The starting design is a helical minibinder of 63 residues, and how it sits on its target, a bacterial sugar O-acetyltransferase, is uncertain. Every structure and every change in binding described here is a prediction, not a measurement.

Starting design: SKELLDEALKVIESIEHKKARRILKIMYEIFGIFMAKNPTPDTIRDMRDFIQFLRFQKEEYDR

Target: MEINTKYHTQEELQVLFQRLTGRQAGEGFRLFPPFYTDFGKNITIGDHVFINSGCHFQDQGGIRIGDGALIGHNVVIATVNHDLDPANGRKNSYLPVKLGNHVWVGSNAVILPGVTVGEWAVIAAGAVVTRDVPPYTVVGGVPAKVIKTVEPERQ

Backbone model:
Amino acid sequence: MEINTKYHTQEELQVLFQRLTGRQAGEGFRLFPPFYTDFGKNITIGDHVFINSGCHFQDQGGIRIGDGALIGHNVVIATVNHDLDPANGRKNSYLPVKLGNHVWVGSNAVILPGVTVGEWAVIAAGAVVTRDVPPYTVVGGVPAKVIKTVEPERQ
Amino acid sequence: SKELLDEALKVIESIEHKKARRILKIMYEIFGIFMAKNPTPDTIRDMRDFIQFLRFQKEEYDR
Repeated sequence: MEINTKYHTQEELQVLFQRLTGRQAGEGFRLFPPFYTDFGKNITIGDHVFINSGCHFQDQGGIRIGDGALIGHNVVIATVNHDLDPANGRKNSYLPVKLGNHVWVGSNAVILPGVTVGEWAVIAAGAVVTRDVPPYTVVGGVPAKVIKTVEPERQ
Repeated sequence: SKELLDEALKVIESIEHKKARRILKIMYEIFGIFMAKNPTPDTIRDMRDFIQFLRFQKEEYDR
């Protein structure tokens, strides 16, 4: 991918990312290469999205990222499951990943196919997220478990 | 480290957009818990990335 071949300004990265996804990258978009994807055209992002270096978006099943999301270093988003049951011929299933507005994904986290992450949720660094994360919820670990639920307004 | 937490808080408190500031402070508090519980090179790098993210958000929301 051209994104990874040399230094680019953030303005150039916005253009290259728009060509990769076939969509506007949104206002305030920031990307730090390298960035890896299997297709690109199944990625939709909102405004003010920040994607740090080394991320891999396996987008065959669709990836939607809401406004103001922060994606840390080396985050993997998977949307293809391989059926491990030999009776099913190891067939693939394609399940989307959806990140709500203002989601924060810590570095080295892995998000598995079909997961929906609610707005203002936090995925701790290194977590493997195997099921949906409610809004305003912090999860961590392998597999990820709830650490804390945080209300958006405290008084 | 404490220096990173202090820097992040300083950036957050400089944000004029009240709703964004409040919610970003919640994220800051969550990081403090993680840093105190189990500080690793990955959590330190994530805090530096968070500070950079906060600076970009300030520029966008305070425009």

Problem: What happens when E60D shortens an acidic side chain in the binder's third helix?

Solution: The mutant is predicted to bind far better and becomes the working design. It takes a definite position on the target, with D60 forming a salt bridge to target R30. That charge pair may help settle this sequence in place, though E60 offers no reliable contacts for comparison.

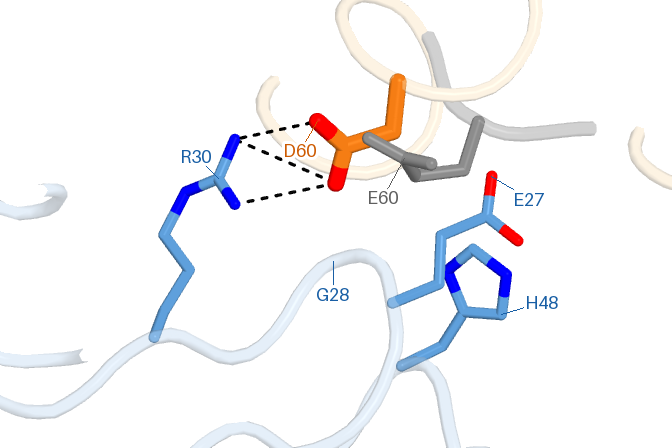
E60D beside target E27, G28, R30 and H48, with the old side chain gray, the new one orange and the target's residues blue. The close-ups each come from a single predicted structure, whose polar contacts are dashed; the description keeps to bonds found in a majority of the models.

Problem: How does D49Q, a longer and neutral side chain in helix 3, fare?

Solution: It scores far below the working design. D49 hydrogen-bonds to target N52 and H73, whereas Q49 only rests against N52. Glutamine can form hydrogen bonds too, so its extra length may be what suits this polar spot poorly.

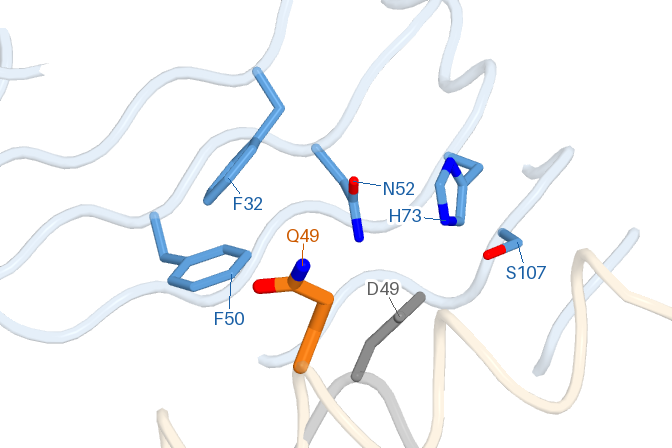
D49Q with target F32, F50, N52, H73 and S107.

Problem: M27W puts a large aromatic ring on helix 2. What follows?

Solution: The replacement is predicted to weaken binding greatly. M27 lies against target W120, and tryptophan extends that reach to L70, H102, V103 and W104. Meanwhile, binder I30 loses target W120 and binder F50 loses target L70, suggesting that the ring makes room for itself at its neighbours' expense.

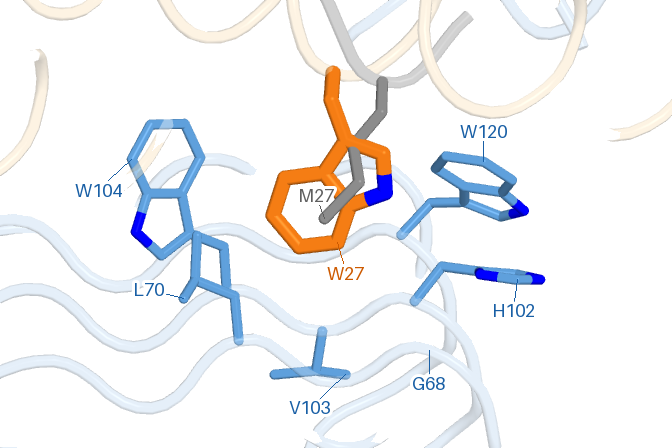
M27W among target L70, H102, V103, W104 and W120.

Problem: What does trading an acid for an amide, D60Q, do in helix 3?

Solution: This mutant is predicted to bind worse. Q60 meets target G28 in place of the salt bridge to R30, and binder E59 loses its own bridge to that arginine. Binder F56 exchanges target F32 for G28 and F29, and binder I30 gains target Y136, apparently too little to repay the lost charge pairing.

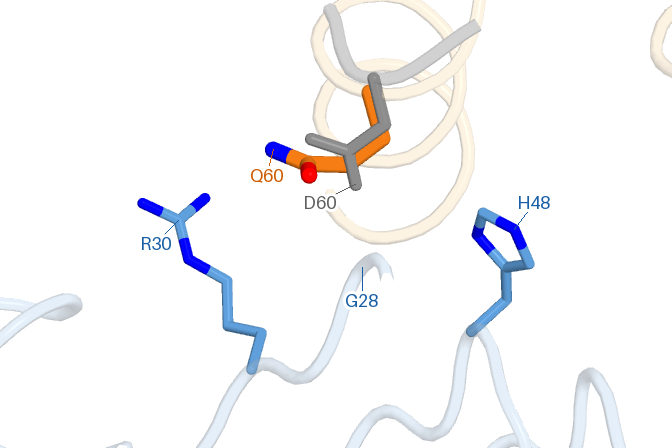
D60Q near target G28, R30 and H48.

Problem: And if the same side chain is cut to a methyl group, D60A?

Solution: It scores below the working design. Alanine only grazes target E27, G28 and H48 and cannot pair with R30, while binder I26 picks up target P152. The salt bridge again seems useful in this setting, and D60 stays.

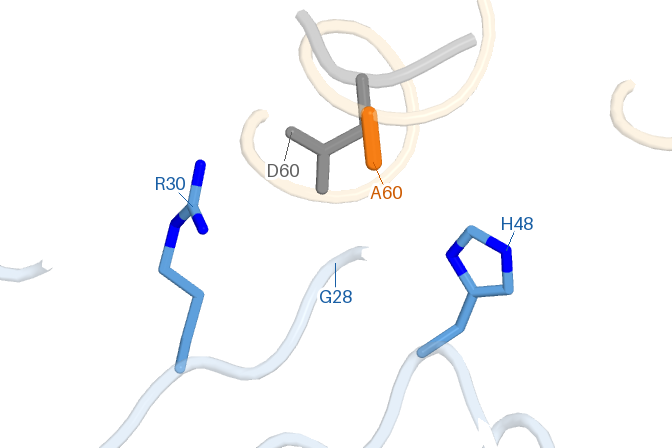
D60A near target G28, R30 and H48.

Problem: F53E exchanges a ring in helix 3 for an acid. Which way does the prediction move?

Solution: Binding is predicted to weaken sharply. F53 lies against target F50 and L70; E53 keeps the former, leaves the latter and forms a salt bridge to target R30. The binder shifts, its F56 parting from target F32 and F50 and its E59 from R30. The new charge pair seems a poor trade for that hydrophobic packing.

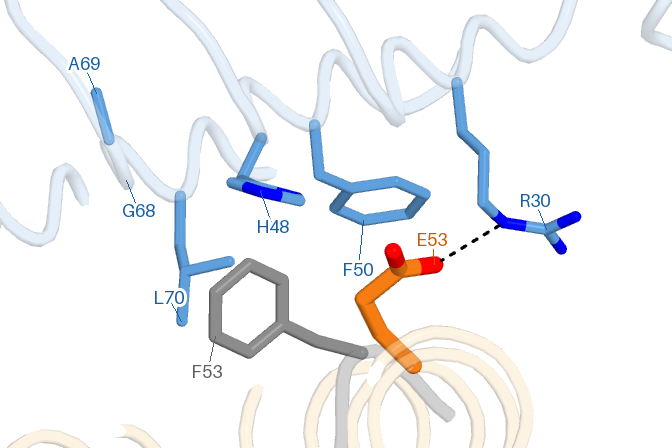
F53E with target R30, H48, F50 and L70.

Problem: What about a small hydrophobic residue there, F53V?

Solution: The mutant scores far below the working design. Valine still touches target F50 and L70, although binder D46 loses target G106. A short, branched side chain probably covers this patch less fully than phenylalanine, and it is also less suited to a helix.

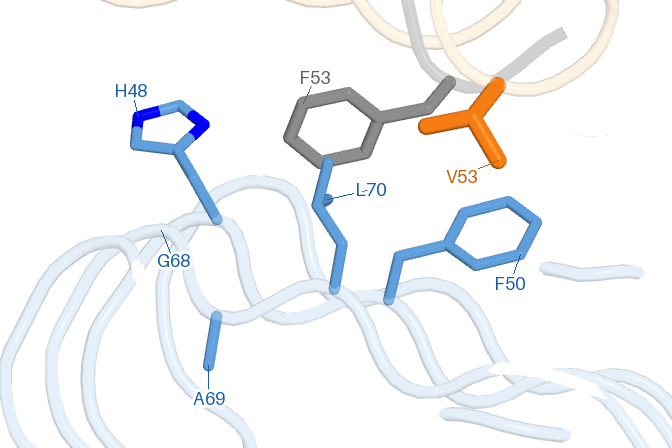
F53V with target H48, F50, G68, A69 and L70.

Problem: How does R22K, one basic residue for another in helix 2, compare?

Solution: Predicted binding is about the same, and R22 is kept. Either side chain just brushes Q155 at the end of the target chain, so the interface probably depends little on the choice.

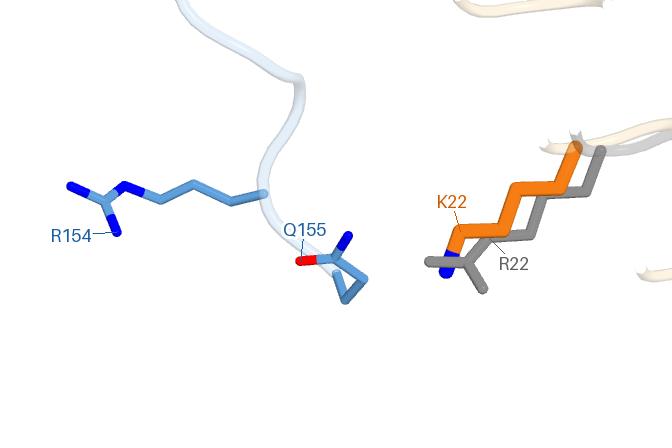
R22K beside target R154 and Q155.

Problem: F31Y adds a hydroxyl to a ring in helix 2. What is the effect?

Solution: The mutant is predicted to bind far worse. Both rings lie against target W104 and V122, so the contacts alone do not explain the drop. One possibility is that space is tight here and a larger, more polar ring fits badly.

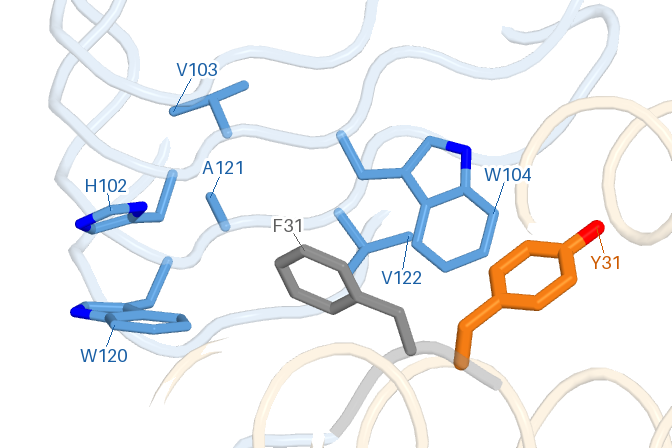
F31Y among target H102, W104, W120 and V122.

Problem: What comes of Q52M, which makes a helix 3 side chain nonpolar?

Solution: It scores about level with the working design, which keeps Q52. Both residues lean on target F50, and binder I26 gains target P152 without evident benefit. A flexible chain of about this length seems to serve, whether polar or not.

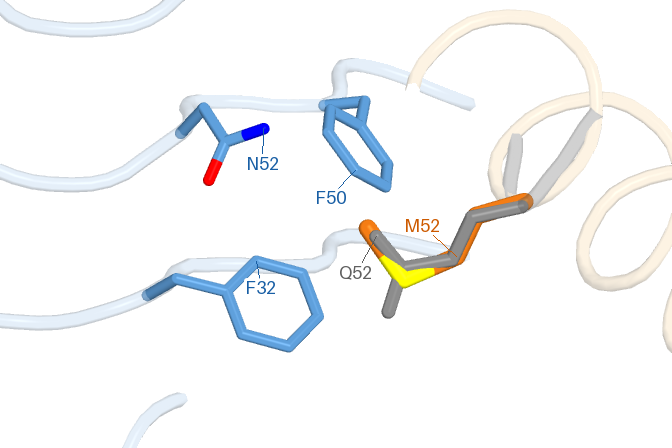
Q52M with target F32, F50 and N52.

Problem: Suppose F56E puts a carboxylate in place of a ring in helix 3. What then?

Solution: The replacement is predicted to weaken binding greatly. F56 nestles against target R30, F32 and F50, while the mutant cannot be placed on the target with confidence. An acid might suit the arginine, but presumably cannot stand in for a ring against the phenylalanines.

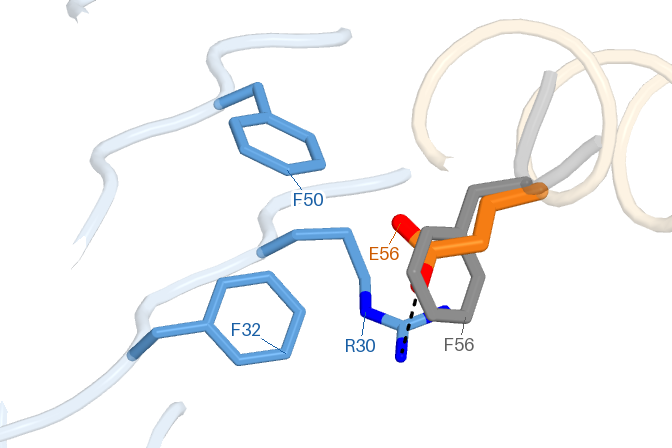
F56E with target R30, F32 and F50.

Problem: The binder has its own F50, in helix 3. How does F50V do?

Solution: It scores far below the working design. The phenylalanine rests on target L70 and W104, and with valine the binder's placement becomes uncertain. Shorter reach and branching next to the helical backbone may both contribute.

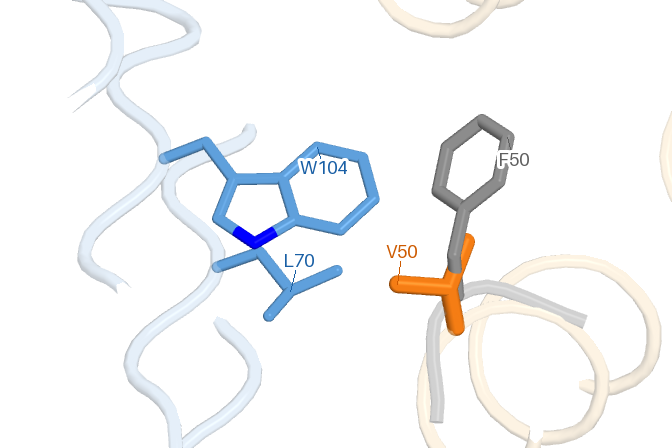
Binder F50V beside target L70 and W104.

Problem: What if F50G removes that side chain altogether?

Solution: The mutant is predicted to bind worse. Glycine scarcely reaches target L70 and W104. Binder Y28 gains W104, but binder I30 loses target W120 and binder Y61 its hydrogen bond to target H48. The ring appears valuable, yet glycine costs less than valine, so size cannot be the whole explanation.

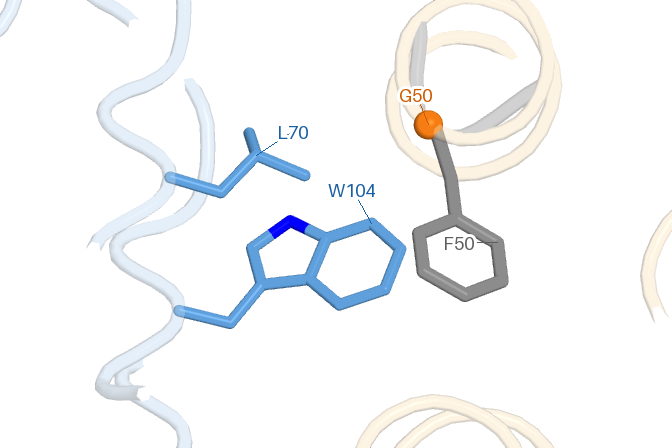
Binder F50G beside target L70 and W104.

Problem: How does the design respond to D49L, a hydrophobic replacement in helix 3?

Solution: It is predicted to bind much worse. The hydrogen bonds to target N52 and H73 give way to contacts with target F50, N52, L70 and G72. Leucine and glutamine differ in polarity but are both bigger than aspartate, which points to bulk as the shared difficulty.

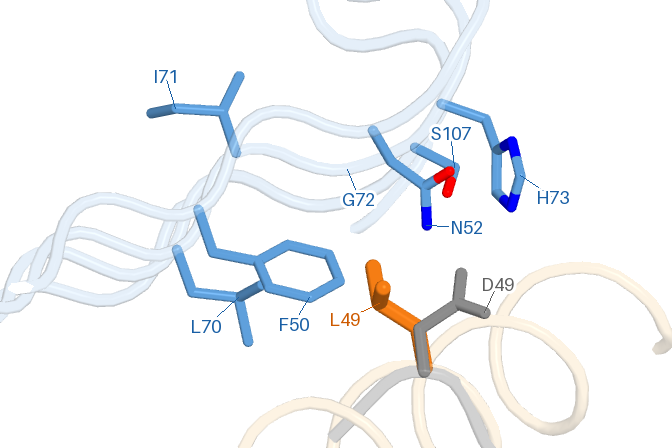
D49L among target F50, N52, L70, G72 and H73.

Problem: I23D turns a hydrophobic residue of helix 2 into an acid. Where does it rank?

Solution: It scores above the working design and takes its place, carrying D60 along. Like isoleucine, D23 lies against target H102 and W120, and binder Q57 gains a hydrogen bond to the backbone of target H48. A polar group may suit these nitrogen-bearing rings, or the binder may simply sit a little differently.

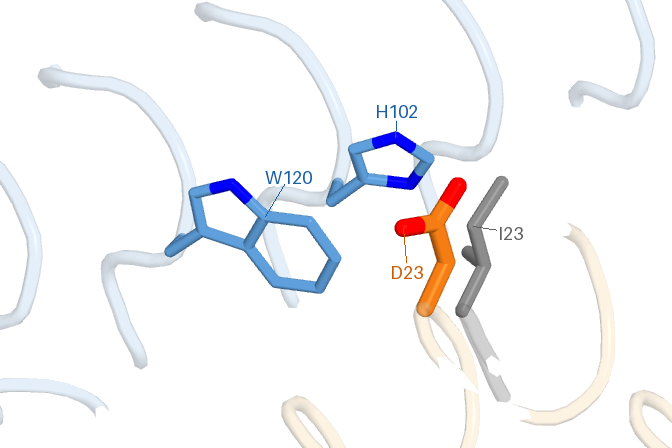
I23D beside target H102 and W120.

Problem: What results from F31G, which strips a ring from helix 2?

Solution: The replacement is predicted to strengthen binding greatly and joins the working design. F31 presses on target W104, whereas G31 hardly meets W104 or V122. Binder M27 loses target W104 and W120, but the backbone of binder D23 gains a hydrogen bond to W120. Taken with the tyrosine mutant, this suggests that bulk at 31 keeps the helix from seating well.

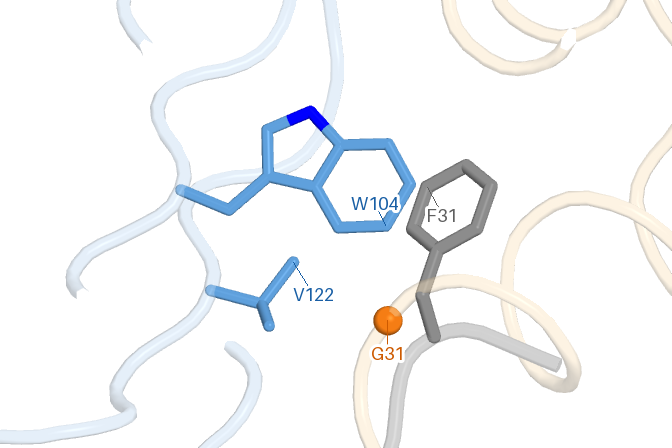
F31G beside target W104 and V122.

Problem: How does D23Q, from acid to amide in helix 2, turn out?

Solution: Predicted binding is essentially unchanged, so D23 remains. Q23 stays against target H102 and W120, with a hydrogen bond to H102 replacing the backbone bond to W120, and binder M27 regains W120. A negative charge therefore seems unnecessary here.

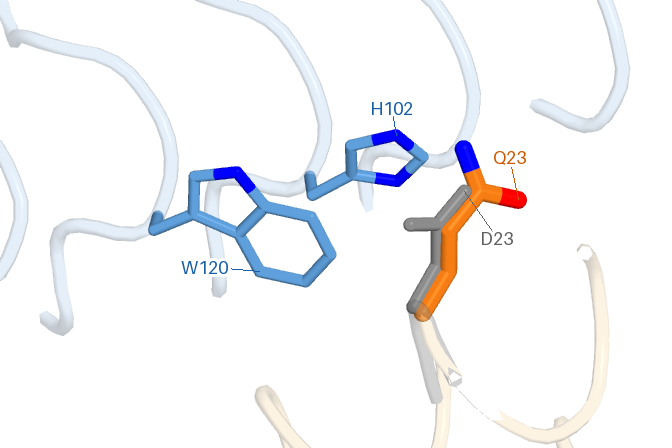
D23Q beside target H102 and W120.

Problem: What happens when D49A trims an acid in helix 3 to a methyl group?

Solution: The mutant scores about the same, and D49 is retained. Alanine gives up the hydrogen bonds to target N52 and H73 and only skims target F50 and N52. Those bonds appear dispensable in this working design, consistent with small size mattering most at 49.

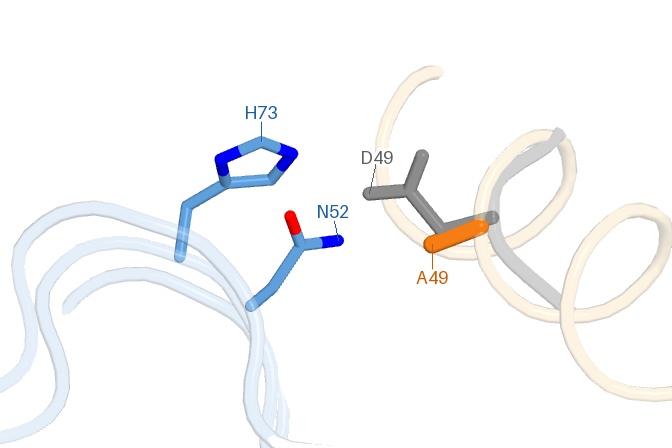
D49A with target N52 and H73.

Problem: D60E returns the starting glutamate to helix 3. What does it do now?

Solution: It is predicted to bind about as well, and the working design keeps D60. E60 lies against target G28 and H48 without the salt bridge to R30. The contacts do not explain why this choice mattered so much earlier; perhaps, with D23 and G31 present, the binder relies less on that bridge.

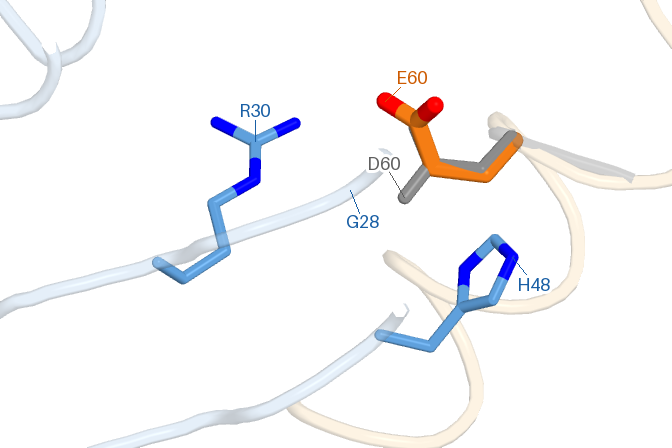
D60E near target G28, R30 and H48.

The best design overall carries E60D, I23D and F31G. It is predicted to bind far better than the start, through a confidently modelled interface along helices 2 and 3.

Final design: SKELLDEALKVIESIEHKKARRDLKIMYEIGGIFMAKNPTPDTIRDMRDFIQFLRFQKEDYDR

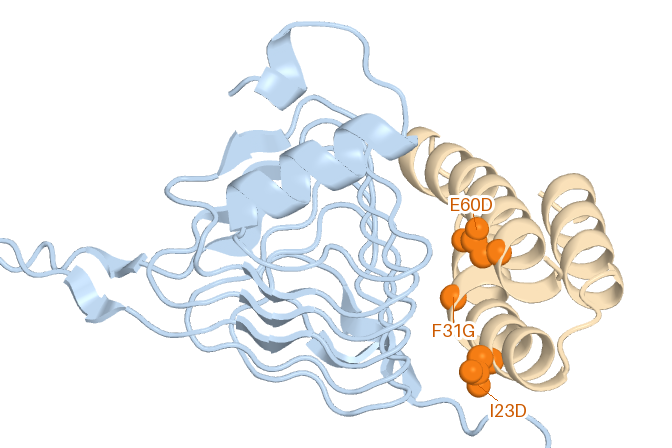
The whole final complex, with the target pale blue, the binder pale orange and the side chains that differ from the start as orange spheres.

Against this target, the predictions favor an aromatic face on helix 3: binder F50 against target L70 and W104, binder F53 against target F50 and L70, and binder F56 against target R30, F32 and F50. Polar contacts flank these rings. At one end, binder E59 and D60 pair with target R30, though the advantage of aspartate at 60 depends on the rest of the sequence. At the other, binder D42, R45 and D46 hydrogen-bond to target N108, H73 and S107 respectively, contributions that no mutant tests directly.

On helix 2, the predictions favor a polar residue at 23, aspartate or glutamine, beside target H102 and W120, and glycine over an aromatic ring at 31, opposite target W104. Binder I26, M27, I30, F34 and M35 supply the surrounding hydrophobic contacts. Binder position 49, in helix 3, does best when small, as aspartate or alanine, while 22 tolerates lysine and 52 methionine.

The replacements to avoid are those that shrink or charge the phenylalanines of helix 3, or add bulk at binder positions 27, 31 and 49, where a side chain can touch as much of the target as before, or more, and still be predicted to bind far worse.